# Shaping a minibinder against a DUF2591 protein

Our target is a DUF2591 domain-containing protein from Gammaproteobacteria, possibly one domain of a longer chain: MSEFVEVKTAELAGAALDWSVAQIDEVKTIMLSPKGAEPKKPFALFGSLALPIGDGEQGYAPSTCWHCGGPLLTKFNIDITVEYKGLFYASVCDEFGMPVMPGDVNGAFGPTHLIAACRAIVASVLGETVSVPKELCHE

We start from this helical, 77-residue minibinder: SYERKMAQLTYMLSGVSEESMADPKKRAQLVDVFSKVVEENPDAMQELLDRAEAQGNENAADIARLVMKALEEAANQ

Here is the predicted structure of the unmutated complex.
Amino acid sequence: MSEFVEVKTAELAGAALDWSVAQIDEVKTIMLSPKGAEPKKPFALFGSLALPIGDGEQGYAPSTCWHCGGPLLTKFNIDITVEYKGLFYASVCDEFGMPVMPGDVNGAFGPTHLIAACRAIVASVLGETVSVPKELCHE
Amino acid sequence: SYERKMAQLTYMLSGVSEESMADPKKRAQLVDVFSKVVEENPDAMQELLDRAEAQGNENAADIARLVMKALEEAANQ
């Protein structure tokens, strides 16, 4: 059984954020258990393609790769504003451009457009915390 | 490209263990991926096996053989 940890959505980055987006976007994923004490490895499965999660342009990385993440902006109707240099605020919006984020928040922050957008998508569907495989967490 | 795809599949196989193949959910996911690989290129599993053997990667070769058996069993269902 895979071990999961709860992470604040606002703190998601890297493979943990990418994996969380895959769950929402209904991308099939697998955590492979290598022989020995090696950490489990995450893959996104697209038919006959197997892409490492969080491996930049070589894999599935919507939070850092525009090829992966760019289409999500349209799919989830994302609005992004620049708050400060290097700080972005993204919202999942309805057909009228109004934020549809749960609770009292209207969006999510990130250091890049894609990170902010991916955090907003995760927050909109999964809320302020998300369960992710422990191997994808910072340590 | 075809070489990149085969390299990614080889990398995925290197992360697979007998424990992974014994897990029904993971086995089904792997069978699904590789059944589509074989559908696109019937020789692909033999190519993956040959690549693993050429590299001296006995684990990847053993797993490739297990996947081939699993695909054969699925085809007989």
């Amino acid at each position: 059984m895979s071990e999961f940890v709860e992470v604040k959505t606002a703190e998601l980055a890297g493979a943990a954020l990418d994996w969380s987006v895959a769950q929402i976007d209904e991308v099939k994923t697998i955590m492979l258990s290598p022989k020995g004490a090696e950490p489990k490895k995450p893959f996104a499965l697209f038919g006959s393609l197997a892409l490492p999660i969080g491996d930049g342009e070589q894999g599935y990385a919507p939070s850092t790769c525009w090829h992966c993440g760019g289409p999500l902006l349209t799919k989830f109707n994302i609005d992004i504003t620049v708050e400060y240099k290097g700080l972005f605020y993204a919202s999942v919006c309805d057909e009228f451009g109004m934020p549809v984020m749960p609770g009292d928040v209207n969006g999510a922050f990130g250091p890049t457009h894609l990170i902010a957008a991916c955090r907003a998508i995760v927050a909109s569907v999964l809320g302020e915390t998300v369960s992710v495989p422990k191997e994808l967490c910072h340590e | 490209s075809y070489e990149r795809k085969m390299a990614q599949l080889t990398y995925m196989l290197s992360g697979v263990s007998e424990e992974s193949m014994a897990d029904p959910k993971k086995r089904a996911q792997l069978v699904d991926v590789f059944s589509k690989v074989v559908e696109e290129n019937p020789d692909a599993m033999q190519e993956l096996l040959d690549r693993a053997e050429a590299q001296g990667n006995e684990n990847a070769a053993d797993i490739a053989r297990l996947v081939m058996k699993a695909l054969e069993e699925a085809a007989n269902q």

The target site offers hydrophobic strand residues, including Ile30, Leu32, Phe43, Leu45 and Ala50, bordered by loops carrying Ser33, Pro34 and Ser48. The binder meets it with helices 1 and 3, the loop after helix 1, and part of helix 2. Every structure and every effect on binding here is predicted by a model, not measured.

## 1. Q8R

Q8R gives a large predicted loss. In helix 1, the binder's Gln8 hydrogen-bonds to the backbone of target Gln58. With arginine the model finds no reliable placement, perhaps because the longer, charged side chain fits poorly here.

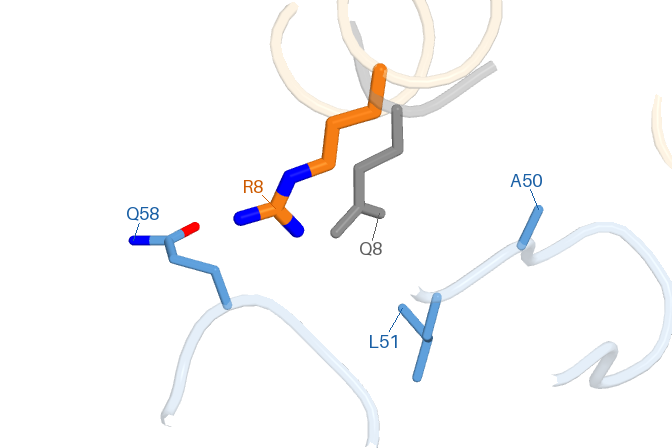
Q8R overlaid on the earlier pose near target Ala50, Leu51 and Gln58, with the old side chain gray, the new one orange and target residues blue. Only one of the repeated predictions is pictured each time, with dashes for its possible hydrogen bonds; the discussion ignores those that don't recur across predictions.

## 2. L9Y

L9Y ranks far lower than the starting design. The binder's Leu9 only grazes target Ser48 and Ala50, yet tyrosine leaves the docking uncertain. A lightly contacting residue may still have little room around it.

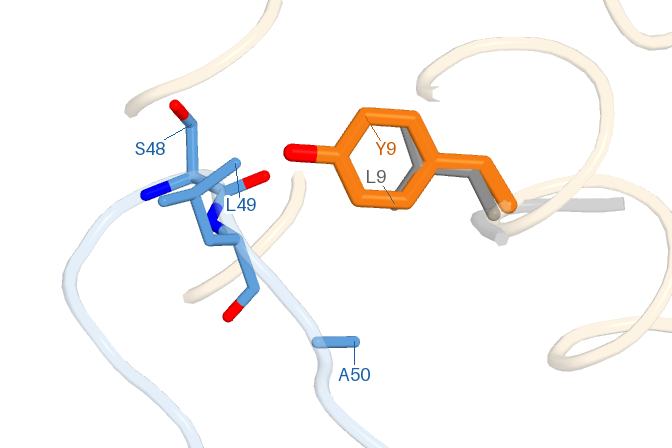
L9Y overlaid on the earlier pose near target Ser48, Leu49 and Ala50.

## 3. L9K

L9K also brings a large predicted loss, with no dependable pose. Lysine is flexible and charged, so ring bulk cannot explain both results. Leucine's particular shape and hydrophobicity may support the binder's own fold.

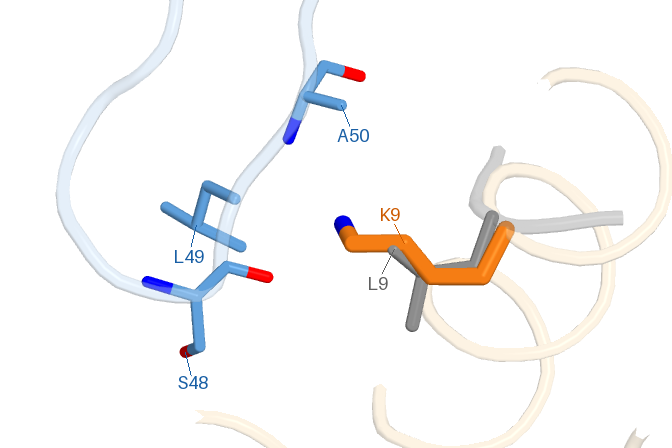
L9K overlaid on the earlier pose near target Ser48, Leu49 and Ala50.

## 4. G15I+S17I+L30F

G15I+S17I+L30F ranks far lower, and its placement is unresolved. Originally, the binder's Gly15 skims target residues 32 to 34, Ser17 hydrogen-bonds to the target's Ser33 backbone, and Leu30 rests against target Ile30 and Leu32. All three positions grow, and we cannot assign the blame.

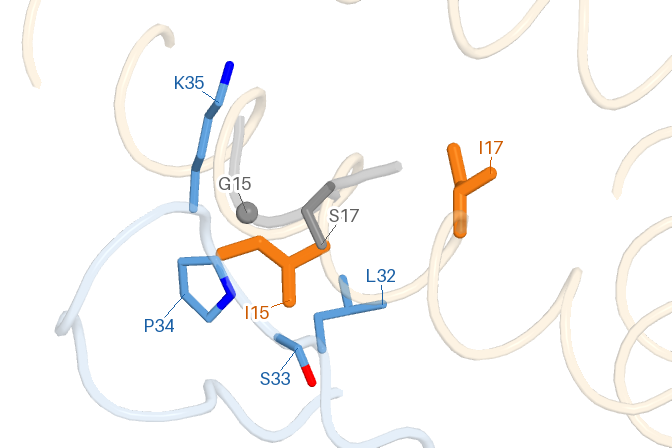
G15I and S17I overlaid on the earlier pose near target Leu32, Ser33, Pro34 and Lys35.

## 5. V33H

With V33H, the predicted loss is large. The binder's Val33, in helix 3, nestles against target Leu45 and Ser48. Histidine yields no trustworthy complex, suggesting that a bigger, polar ring suits this spot poorly.

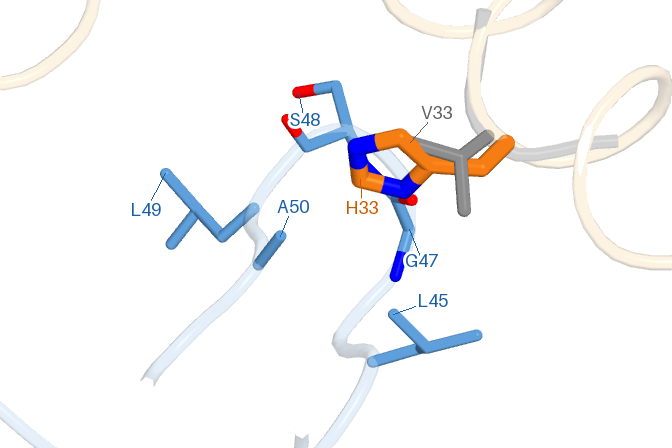
V33H overlaid on the earlier pose near target Leu45, Gly47 and Ser48.

## 6. S17A

S17A ranks far lower and leaves the model unsure of the pose. Alanine removes only the hydroxyl from the binder's Ser17, so its hydrogen bond to the target's Ser33 backbone may anchor this loop.

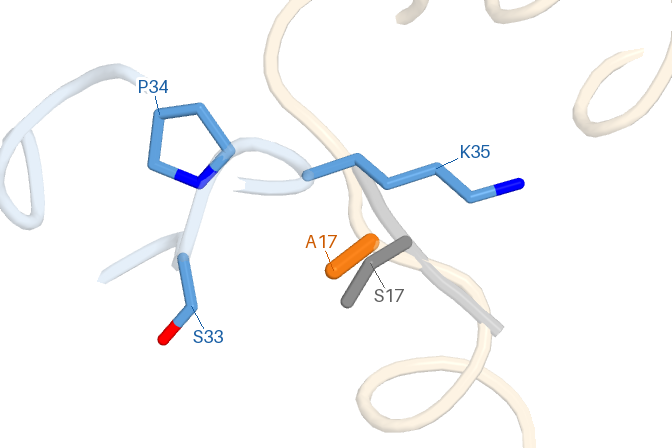
S17A beside target Ser33, Pro34 and Lys35.

## 7. Q29M

Q29M gives a predicted gain and becomes the running best. The binder's Gln29, in helix 3, touches target Ile30 and hydrogen-bonds to the target's Thr29 backbone. Methionine gives up that bond, keeps Ile30 and reaches target Leu45, while binder Ser17 picks up target Pro34. A flexible hydrophobic chain seems to suit these neighbors better than an amide.

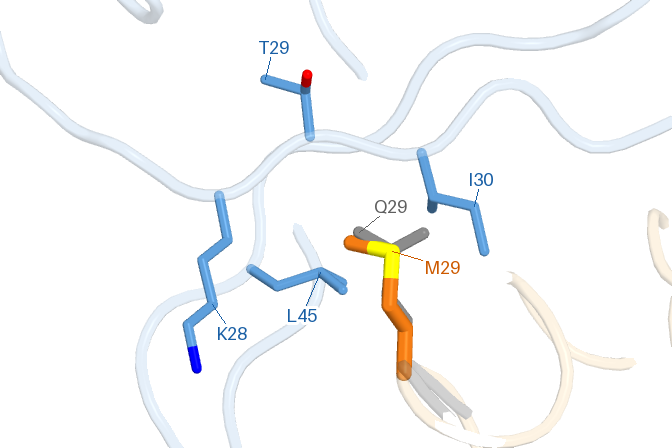
Q29M beside target Thr29, Ile30 and Leu45.

## 8. L9F

L9F, added to Q29M, ranks far lower. Leucine's light contact with target Ser48 and Ala50 again gives way to uncertain docking. Phenylalanine is hydrophobic too, so shape probably matters, although the target contacts alone do not explain this sensitivity.

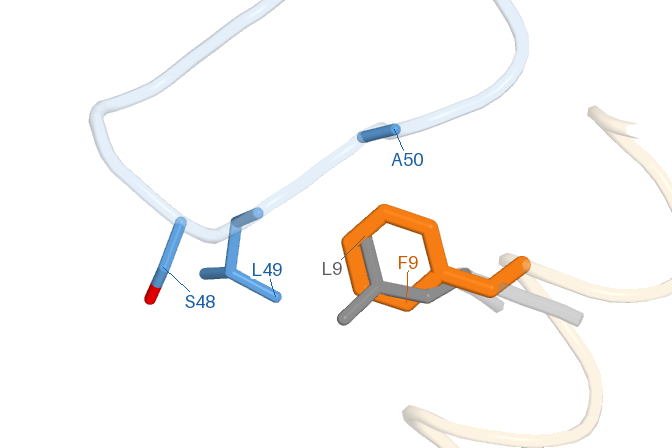
L9F beside target Ser48, Leu49 and Ala50.

## 9. G15Y

G15Y ranks higher and joins Q29M in the running best. Glycine hardly reaches the target from the end of helix 1. Tyrosine lies against target Pro34, Lys41 and Phe43, and its backbone hydrogen-bonds to that of target Ser33. The ring plausibly covers surface that glycine leaves open.

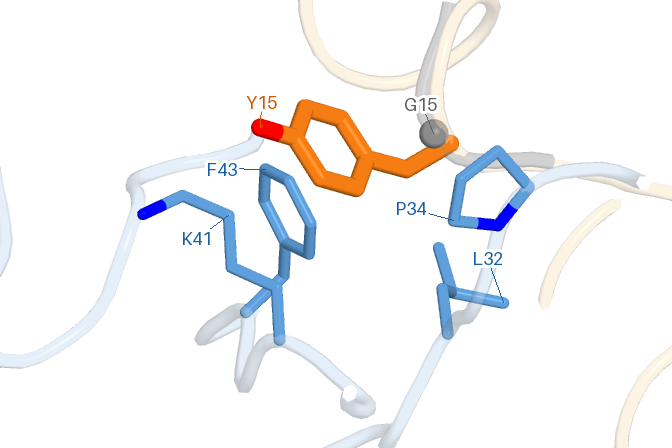
G15Y beside target Leu32, Pro34, Lys41 and Phe43.

## 10. Y11D+Y15D+V37N

Y11D+Y15D+V37N produces a large predicted loss, with no credible pose. The binder loses both tyrosines around target Lys41 and Phe43, plus the valine against target Ser48. Carboxylates probably suit that largely nonpolar patch poorly, but no mutation is isolated.

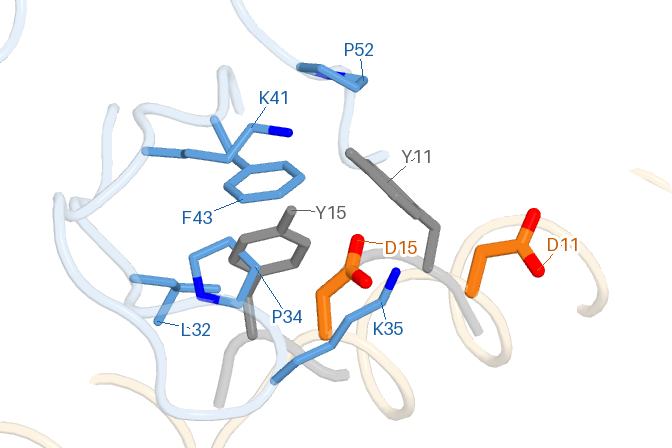
Y11D and Y15D beside target Pro34, Lys41, Phe43 and Pro52.

## 11. V37H

V37H ranks lower than the running best. Valine in helix 3 sits against target Ser48, whereas histidine only brushes it, and binder Val16 loses target Leu32. The larger ring may shift how the binder seats.

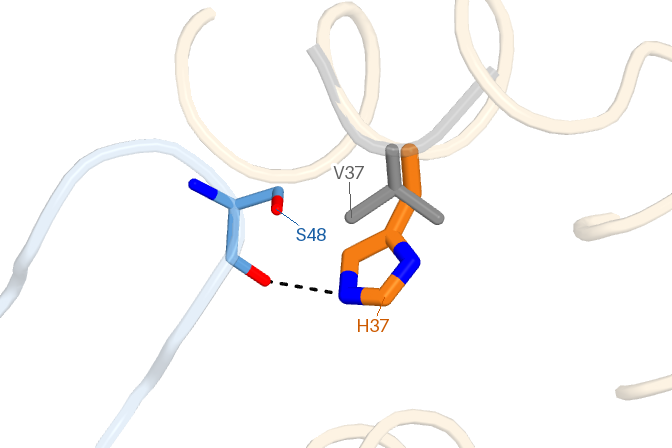
V37H beside target Ser48.

## 12. Y11Q

Y11Q comes out as a predicted loss. The binder's Tyr11 spans target Lys41, Phe43 and Pro52, while glutamine keeps just faint contact with Lys41 and Pro52. A polar amide may be a poor match for this patch.

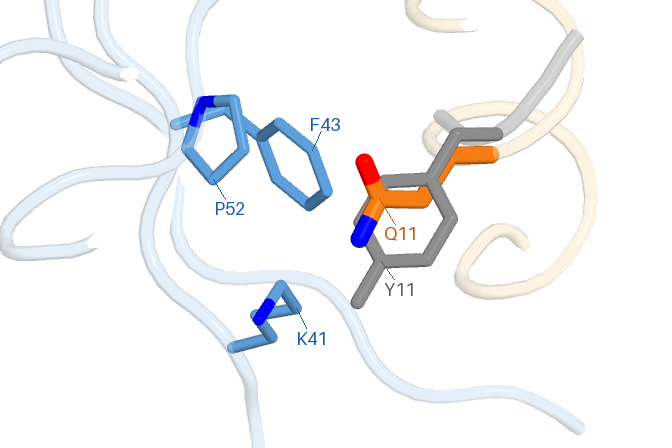
Y11Q beside target Lys41, Phe43 and Pro52.

## 13. K5Y+M12F+S20D

K5Y+M12F+S20D ranks higher, and all three mutations enter the running best. Tyr5 keeps lysine's hydrogen bond to target Ser48, adds one to that residue's backbone, and leans on Ser48 and Leu49. Phe12 occupies methionine's place among target Leu32, Phe43, Leu45 and Ala50, perhaps filling it more fully. In helix 2, Asp20 contacts target Leu32 and Ser33 and hydrogen-bonds to the latter's backbone, where serine only grazed Leu32.

Elsewhere, binder Gln8 switches its backbone partner from target Gln58 to Ala50, and binder Lys26 gains a hydrogen bond to target Ser33. Binder Tyr15 gains target Leu32 but loses its backbone bond. The credit belongs to the combination.

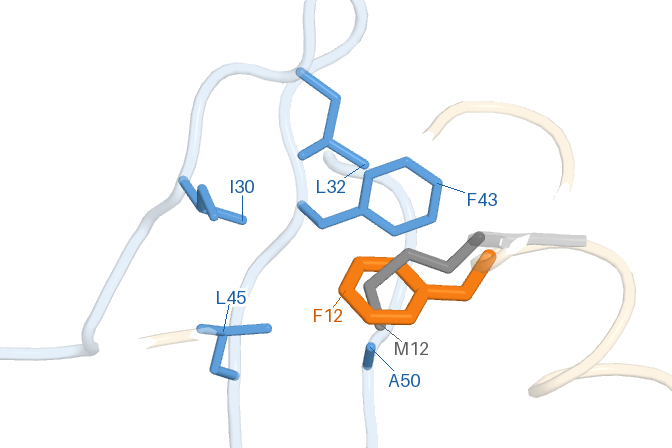
M12F among target Ile30, Leu32, Phe43, Leu45 and Ala50.

## 14. Y5V

Y5V ranks about level, so Tyr5 stays. Valine makes no lasting target contact, giving up the hydrogen bonds to target Ser48 and the contact with Leu49. Those interactions apparently contribute little here.

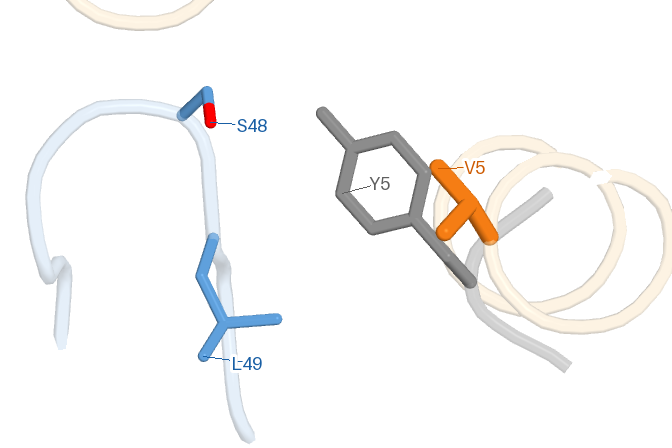
Y5V beside target Ser48 and Leu49.

## 15. D20N

D20N leaves the prediction essentially unchanged, and we keep Asp20. Asparagine preserves the contacts with target Leu32 and Ser33, including the hydrogen bond, though some contacts elsewhere lapse. The negative charge seems dispensable.

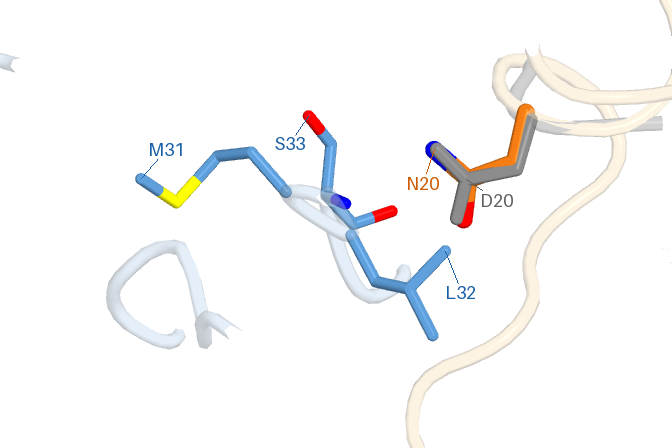
D20N beside target Met31, Leu32 and Ser33.

## 16. S17P

For S17P, the predicted loss is large. Proline touches target Ser33 but loses serine's hydrogen bond to that backbone and its contact with target Pro34, and other contacts rearrange. Like alanine, proline lacks a hydroxyl, which supports the idea of an anchor; it may also distort the loop.

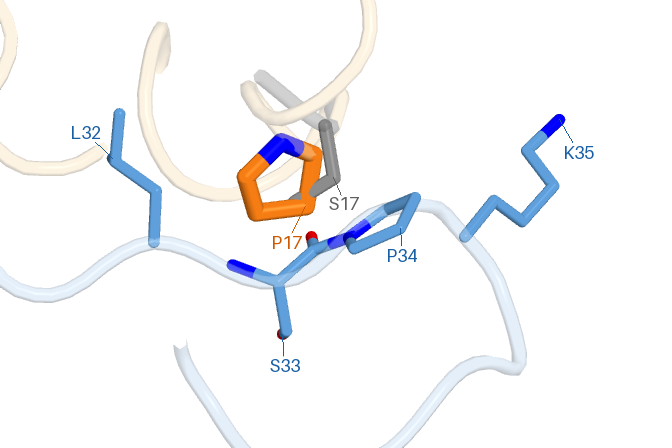
S17P beside target Leu32, Ser33, Pro34 and Lys35.

## 17. Y11V

Y11V ranks about the same, and Tyr11 remains. Valine gives up target Phe43 and Pro52 and finds no stable replacement. Lost ring contact therefore cannot readily explain glutamine's earlier loss. Polarity may matter, or the intervening mutations may make this position more forgiving.

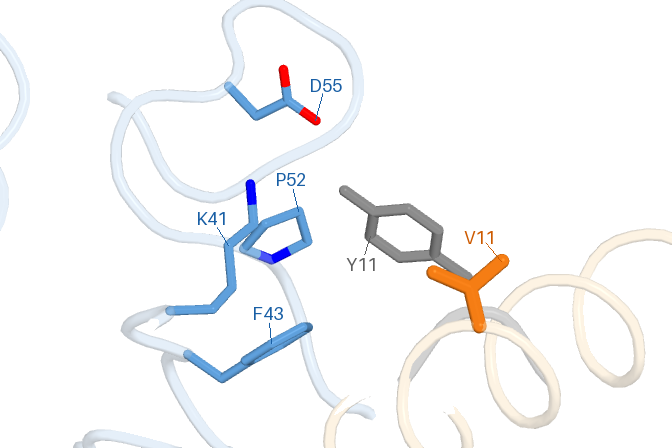
Y11V beside target Lys41, Phe43, Pro52 and Asp55.

## 18. E19M+K26H+L30R

E19M+K26H+L30R ranks far lower, without a convincing pose. Beforehand, binder Glu19 only skims target Ser33, Lys26 hydrogen-bonds to target Ser33 and the Met31 backbone, and both Lys26 and Leu30 touch target Ile30. Lost hydrogen bonds or a charge beside that isoleucine could be responsible, but we cannot separate them.

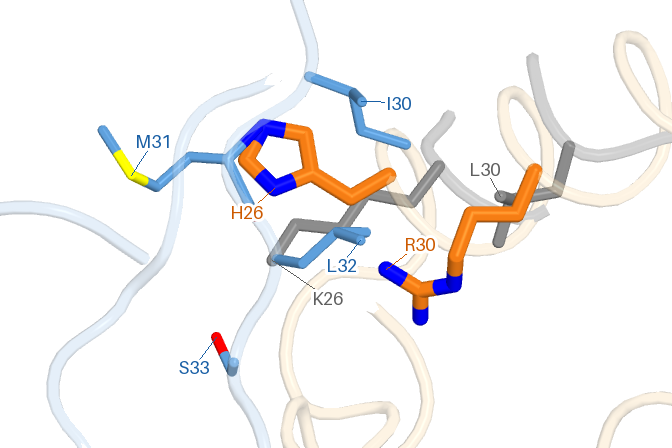
K26H and L30R overlaid on the earlier pose near target Ile30, Met31, Leu32 and Ser33.

## The resulting design

The overall best carries K5Y+M12F+G15Y+S20D+Q29M: SYERYMAQLTYFLSYVSEEDMADPKKRAMLVDVFSKVVEENPDAMQELLDRAEAQGNENAADIARLVMKALEEAANQ

It ranks far higher than the start, and its predicted interface is confident.

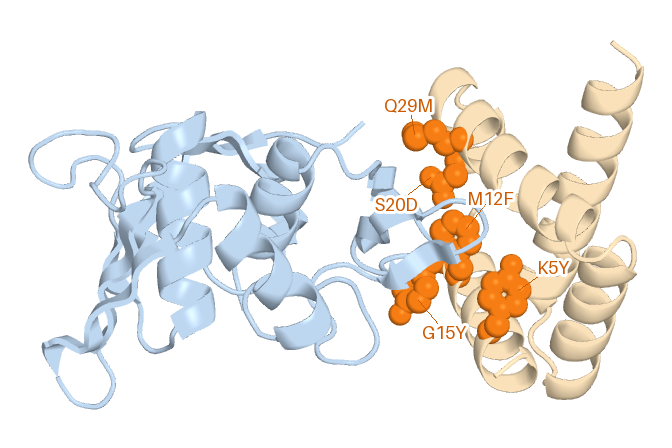
The final complex, with the target pale blue, the binder pale orange and side chains that differ from the start as orange spheres.

## What this target wants

The predictions favor hydrophobic coverage of the target's strands. The clearest evidence is for an aromatic ring at binder position 15, against target Pro34, Lys41 and Phe43, and methionine at 29, beside target Ile30. Phe12 sits centrally and Leu30 also meets target Ile30, though neither is tested alone.

Around that core, the predictions favor keeping the binder's Ser17 and Gln8 for hydrogen bonds to the target backbone, leucine at 9, and compact valines at 33 and 37 near target Ser48. Binder positions 5 and 11 accept tyrosine or valine, and 20 accepts aspartate or asparagine.

They argue against removing the hydroxyl at 17, arginine at 8, aromatics or lysine at 9, glutamine at 11, and histidine at 33 or 37.